Designing a nanobody against an HTH domain-containing protein from Enterobacterales

Target sequence: MASRRKSELEQMVIEVLKRSKEPLSLLKITEKIIEVAPSLLRGATPSNSLYSIIYKREKRREADGDAAVFLRLNKGRLVYYTLADKKK

Starting nanobody, numbered sequentially along the chain: QVQLVESGGGVVQAGGSLRLSCAASGSSFDIIFAAWYRQAPGNVRRLVAAISISRNKPNYEDSVRGRFTISRDNAENTVSLQMNSLKPEDTAIYYCNVVYADTVTGEITSSWGQGTQVTVSS

Co-folded model of the target and the binder:
């Protein structure tokens, strides 16, 4: 059963961002997760899968009235992620 | 680096139980994610069970759900897999995998145990 793999995947994203000195693109986050825990991300488009999971989990938090976990930052046409409590 | 020592494997009759243990040792590390994988002859290594540092909700492969339980002891830096109602199909080499962060540098990496054989006879 892979249903709880999504929550482990999100927790891994949080740990990667927590320890990063700077916001990261989805590509960079995806590369790190594949390096250390490849079973969490499989398929032809792993960064799209990661985006979908993050998006759905944030939408669920929003609907439940819970605080966001991630912050999306735009620098020109590029999108980066950091933790909401870092906000820099 | 973090060293992993696996124990608890062996030969058991179908219907029996085994408890695998994986002790992590090293300096200045936080375990982020831990898992047990298994590899049967001629097959790729596949995830069996996983647990993260901040969650009480383990993840299991469907074929072991309800029979296997993964647990962590943070004080001992030990990850265990309780295997009940064992079947011949559970025969494999079981590997412990730990993803950890170096608390000094922040570097995230992983370590693997050498594997422990589990053989379930009918």

All structures and binding outcomes here come from computation, and none has been measured.

1. What happens when the nanobody takes Asp30→Ala in CDR1, with Ser52→Leu and Asn59→Trp in CDR2? Prediction: the variant binds far more weakly. In the parent sequence, Asp30 forms a salt bridge with target Arg19, Ser52 grazes target Gln11, and Asn59 rests against target Arg4. The variant has no reliable modelled placement, so its contacts cannot tell us which change is responsible.

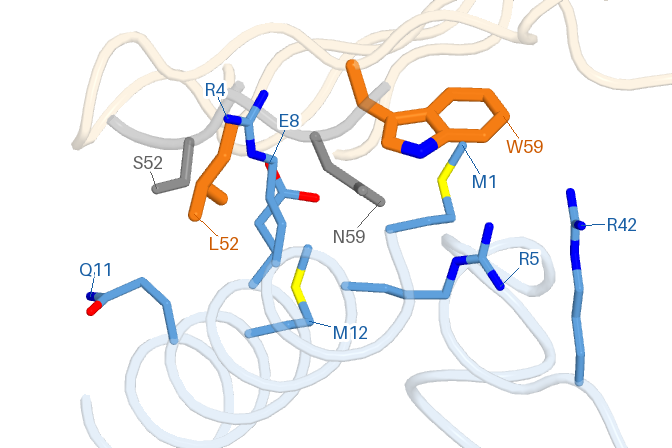
Ser52→Leu and Asn59→Trp near target Arg4, Glu8 and Gln11, with old side chains gray, new ones orange and target residues blue. Throughout, dashed lines are the polar contacts of just the one model drawn; the text counts only contacts that most of the models share.

2. How does the nanobody respond to Lys57→Glu and Asn59→Val in CDR2, plus Gly106→Asn in CDR3? Prediction: together they are harmless. Glu57 adds a salt bridge to the existing contact with target Arg4, Val59 touches target Glu8 as well as Arg4, and Asn106 lies more closely against target Arg19. These extra contacts bring no net gain, and the parent sequence stays.

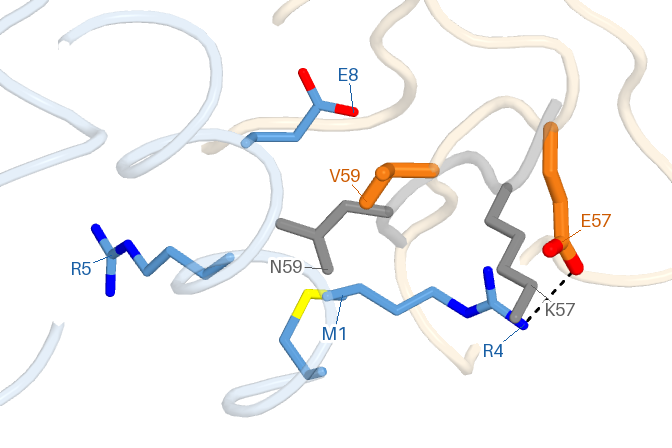
Lys57→Glu and Asn59→Val beside target Arg4 and Glu8.

3. What about Ile32→Leu in CDR1, with Ala50→Arg and Arg55→Gln in CDR2? Prediction: the variant binds far more tightly, and it becomes the parent sequence. Ala50 makes no lasting contact, whereas Arg50 forms a salt bridge with target Glu8, hydrogen-bonds to target Ser39 and lies against target Leu40. Leu32 keeps only Glu15 of the isoleucine's target partners, giving up Met12 and Arg19, and Gln55 just reaches target Gln11. Arg50 looks the likeliest contributor, but this variant alone cannot separate the changes.

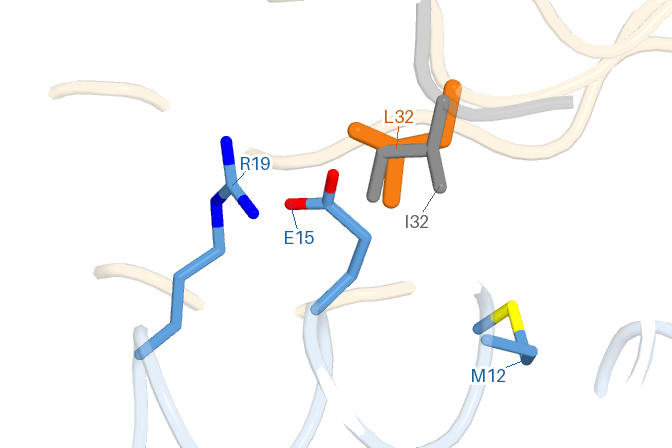
Ile32→Leu beside target Met12, Glu15 and Arg19.

4. Does Pro58→His suit CDR2? Prediction: it is harmful, and is not kept. The proline's backbone hydrogen-bonds to target Arg4, which histidine hardly reaches. The nanobody's Lys57 gains a hydrogen bond to target Ser7, but its Asp30 loses the salt bridge to target Arg19. Proline's rigid ring may hold the loop in a useful shape.

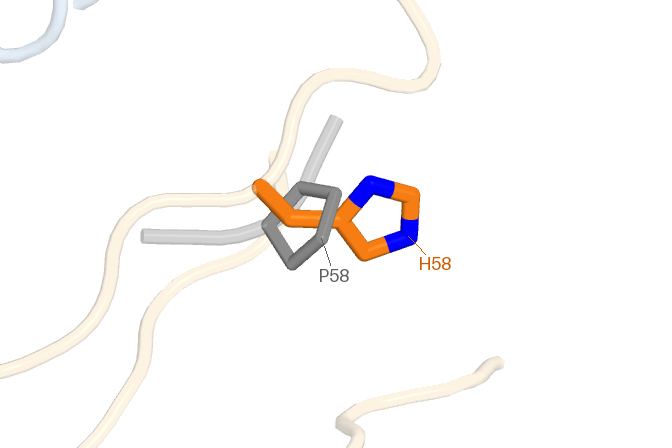
Pro58→His, with no target residue close enough to be drawn.

5. What does Ser54→Leu do in the same loop? Prediction: it is harmless, with no gain to carry forward. Serine's hydrogen bond to target Gln11 gives way to leucine's contact with target Glu15, while the nanobody's Ile108 trades target Val36 for Glu15. The exchanges appear to balance.

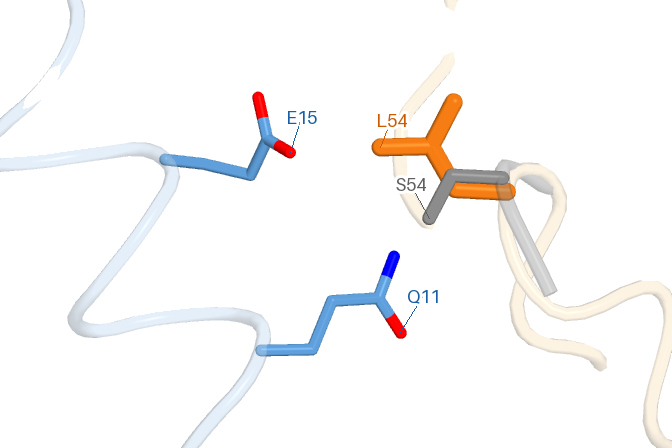
Ser54→Leu beside target Gln11 and Glu15.

6. How does Asn59→Tyr fare in CDR2? Prediction: it hurts, so asparagine stays. Asn59 sits against target Arg4 and Glu8, but tyrosine leaves both for target Met1. A large ring may fit poorly here, which is consistent with the tolerated valine in variant 2 and the tryptophan in variant 1, though neither comes alone.

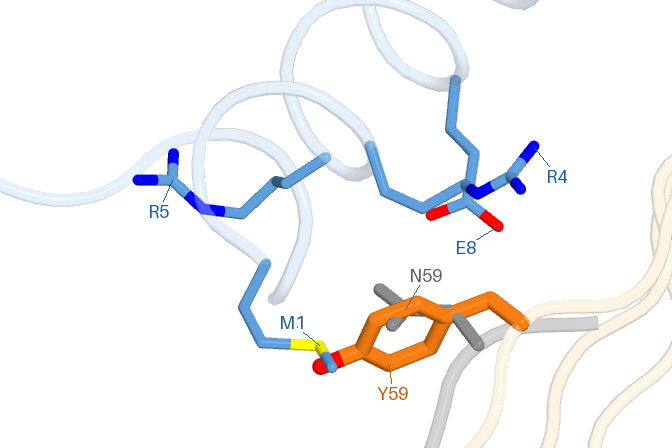
Asn59→Tyr near target Met1, Arg4 and Glu8.

7. What follows from the reversal Arg50→Ala in CDR2? Prediction: binding is much weaker, and arginine stays. Alanine is too short to reach target Glu8, Ser39 or Leu40. The nanobody also loses Asp30's salt bridge to target Arg19 and Ser54's hydrogen bond to target Gln11. This variant isolates Arg50, which seems to steady the wider interface.

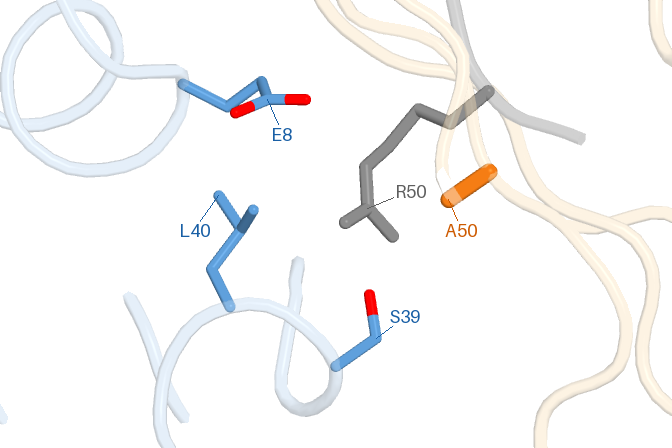
Arg50→Ala near target Glu8, Ser39 and Leu40.

8. What is the effect of Gly106→Pro in CDR3? Prediction: it is very harmful, and is set aside. Both residues only brush target Arg19, so direct contact explains little, although the nanobody's Asp30 loses its salt bridge to that arginine. The loop may need a backbone shape that glycine, or the asparagine of variant 2, can adopt and proline cannot.

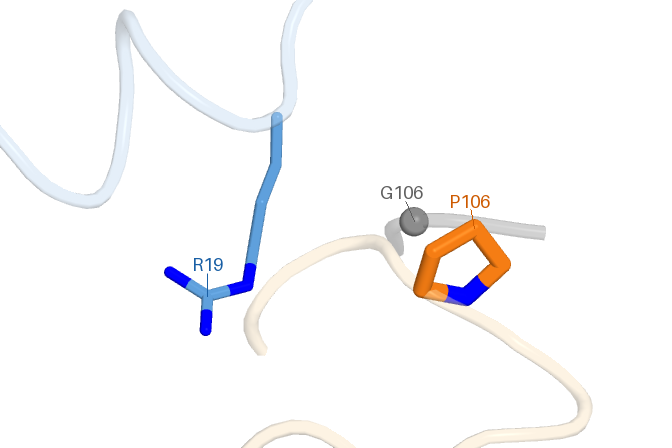
Gly106→Pro beside target Arg19.

9. How do Ser54→Glu, Gln55→Arg and Pro58→Val work together in CDR2? Prediction: the variant binds more weakly, leaving the parent sequence in place. Glu54 gives up the hydrogen bond to target Gln11 and brings negative charge near target Glu15. Arg55 makes fuller contact with Gln11, while Val58 loses the backbone hydrogen bond to target Arg4. Repulsion and the missing proline are both plausible causes.

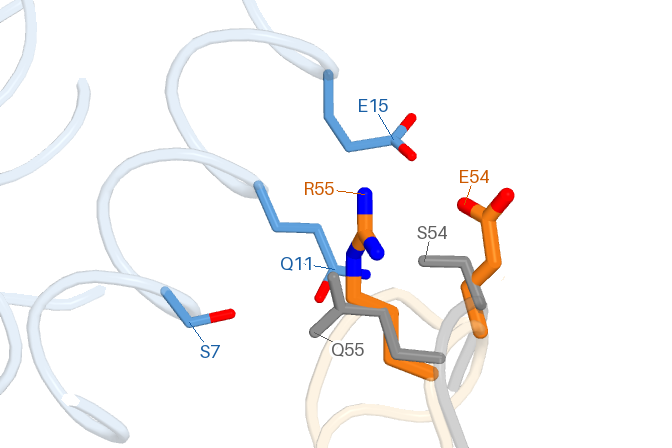
Ser54→Glu and Gln55→Arg near target Ser7, Gln11 and Glu15.

10. What comes of Ser52→Ala in CDR2, with Ile108→Glu and Thr109→Tyr in CDR3? Prediction: the combination hurts badly, and is dropped. The variant cannot be placed on the target with confidence. In the parent sequence, Ser52 and Thr109 make only marginal contact, but Ile108 nestles among target Met12, Val16, Arg19 and Val36, its backbone hydrogen-bonding to target Lys32. A charge on this largely hydrophobic patch is the leading suspect, though it is not tested alone.

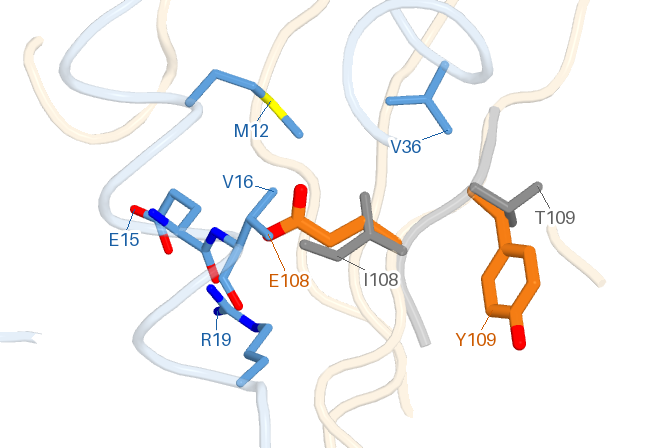
Ile108→Glu and Thr109→Tyr, laid onto the parent sequence's pose, near target Met12, Val16, Arg19 and Val36.

11. Where does Arg50→Lys in CDR2 lead? Prediction: to much weaker binding, so arginine is retained. Lysine keeps the salt bridge with target Glu8 but loses target Ser39 and Leu40. Positive charge alone seems insufficient, probably because arginine's longer side chain and broad guanidinium group can engage several partners at once.

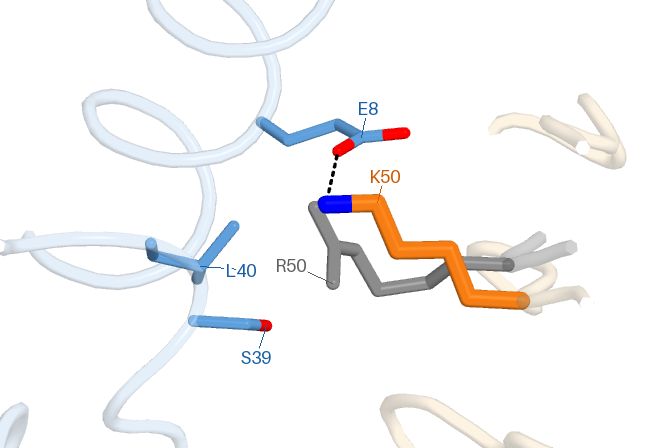
Arg50→Lys beside target Glu8, Ser39 and Leu40.

12. Does Ser110→Arg in CDR3 make a difference? Prediction: it is harmless but no better, and serine stays. Either side chain rests against target Val36, and arginine's extra length and charge find no new partner.

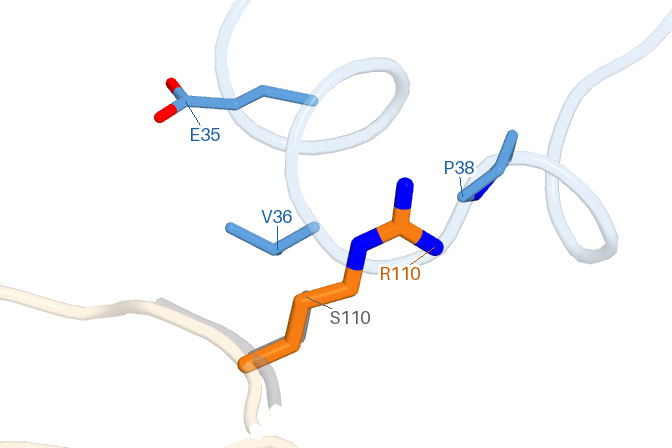
Ser110→Arg near target Glu35, Val36 and Pro38.

13. What does Ser52→Met do in CDR2? Prediction: it is helpful, and joins the parent sequence. Serine scarcely reaches target Gln11, while methionine lies against both Gln11 and target Glu8. Its long, flexible side chain probably fills space along this helix. The leucine and alanine tried here come with other changes, so their own fit is unknown.

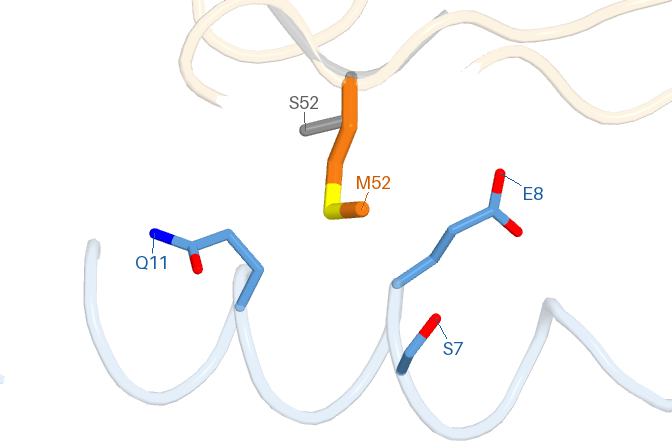
Ser52→Met beside target Ser7, Glu8 and Gln11.

14. And Phe33→Leu in CDR1? Prediction: the variant binds more tightly, and becomes the parent sequence. Phenylalanine touches target Glu8 and Met12, whereas leucine pairs Met12 with target Leu40, a better match for a nonpolar side chain. The nanobody's Leu32 also gains Met12 and its Ser54 settles against target Gln11, though Met52 leaves Glu8. The smaller residue may let the surfaces fit more closely.

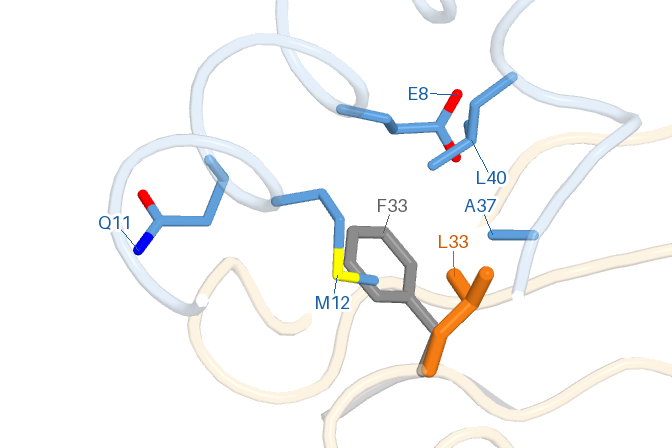
Phe33→Leu among target Glu8, Met12 and Leu40.

15. What happens with Leu32→Ala in CDR1, plus Gly106→Val and Ser110→Arg in CDR3? Prediction: the set is very harmful, and is not adopted. Ala32 keeps target Glu15 but loses Met12, Val106 touches target Lys21, and Arg110 adds a hydrogen bond to the backbone of target Glu35. The nanobody's Leu33 loses target Leu40, and its Ile108 loses the backbone hydrogen bond to target Lys32. Since Arg110 is tolerated in variant 12, suspicion falls on lost packing at position 32 or a constrained backbone at 106.

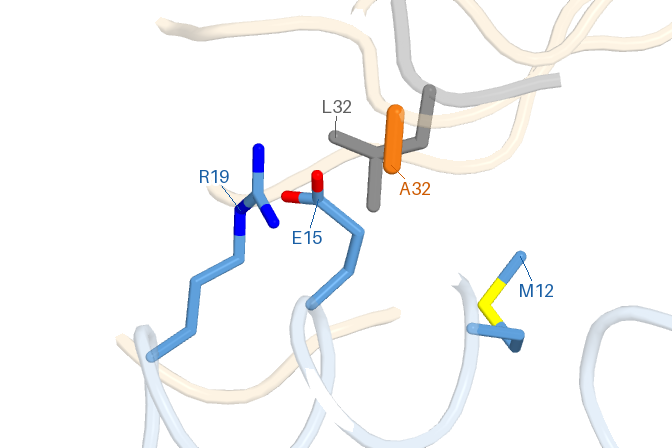
Leu32→Ala beside target Met12, Glu15 and Arg19.

16. What does Arg50→Gly do to this parent sequence's CDR2? Prediction: it hurts greatly, and arginine remains. Without a side chain, the position loses target Glu8, Ser39 and Leu40. The nanobody's Leu33 also leaves Leu40, and its Asn59 no longer hydrogen-bonds to Glu8, again suggesting that Arg50 supports its neighbours.

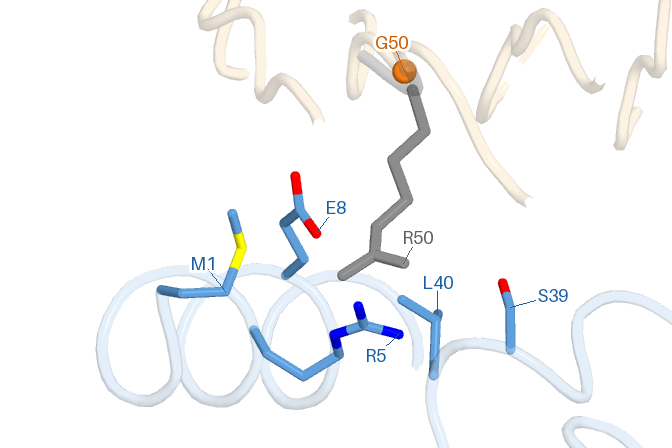
Arg50→Gly near target Glu8, Ser39 and Leu40.

The best design is variant 14, which carries Ile32→Leu, Phe33→Leu, Ala50→Arg, Ser52→Met and Arg55→Gln. It has a confidently modelled interface and is predicted to bind far more tightly than the starting nanobody.

Final sequence: QVQLVESGGGVVQAGGSLRLSCAASGSSFDILLAAWYRQAPGNVRRLVARIMISQNKPNYEDSVRGRFTISRDNAENTVSLQMNSLKPEDTAIYYCNVVYADTVTGEITSSWGQGTQVTVSS

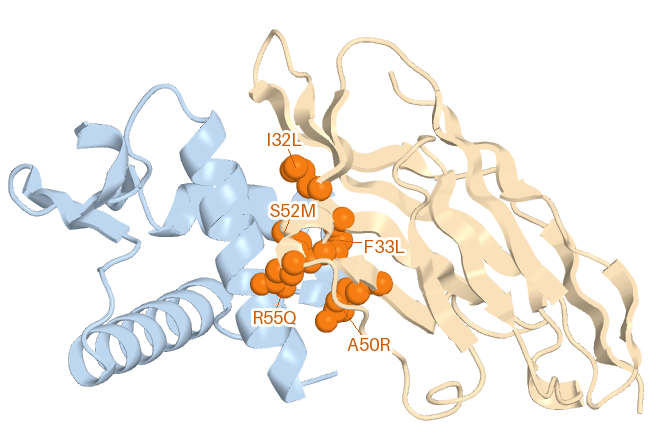
The final complex, with the target pale blue, the nanobody pale orange and the side chains that differ from the start as orange spheres.

What, then, does this target want? Above all, the predictions favor arginine at nanobody position 50, spanning target Glu8, Ser39 and Leu40. They also favor leucine at 33 against target Met12 and Leu40, and methionine at 52 against target Gln11 and Met12. The nanobody's Leu32, Val99 and Ile108 extend this nonpolar cover over target Met12, Val16 and Val36. Around it, the modelled interface is polar: Asp30 and Glu107 pair with target Arg19 and Lys32, while Ser54, Gln55 and Asn59 hydrogen-bond to target Gln11, Ser7 and Glu8, respectively. Nanobody positions 54 and 110 allow some freedom.

In the nanobody, the predictions argue against replacing Arg50, even with lysine, and against histidine for Pro58, tyrosine at 59 or proline at 106. Less certainly, because these changes come only in combination, they discourage glutamate at 54 or 108, alanine at 32 and valine at 106.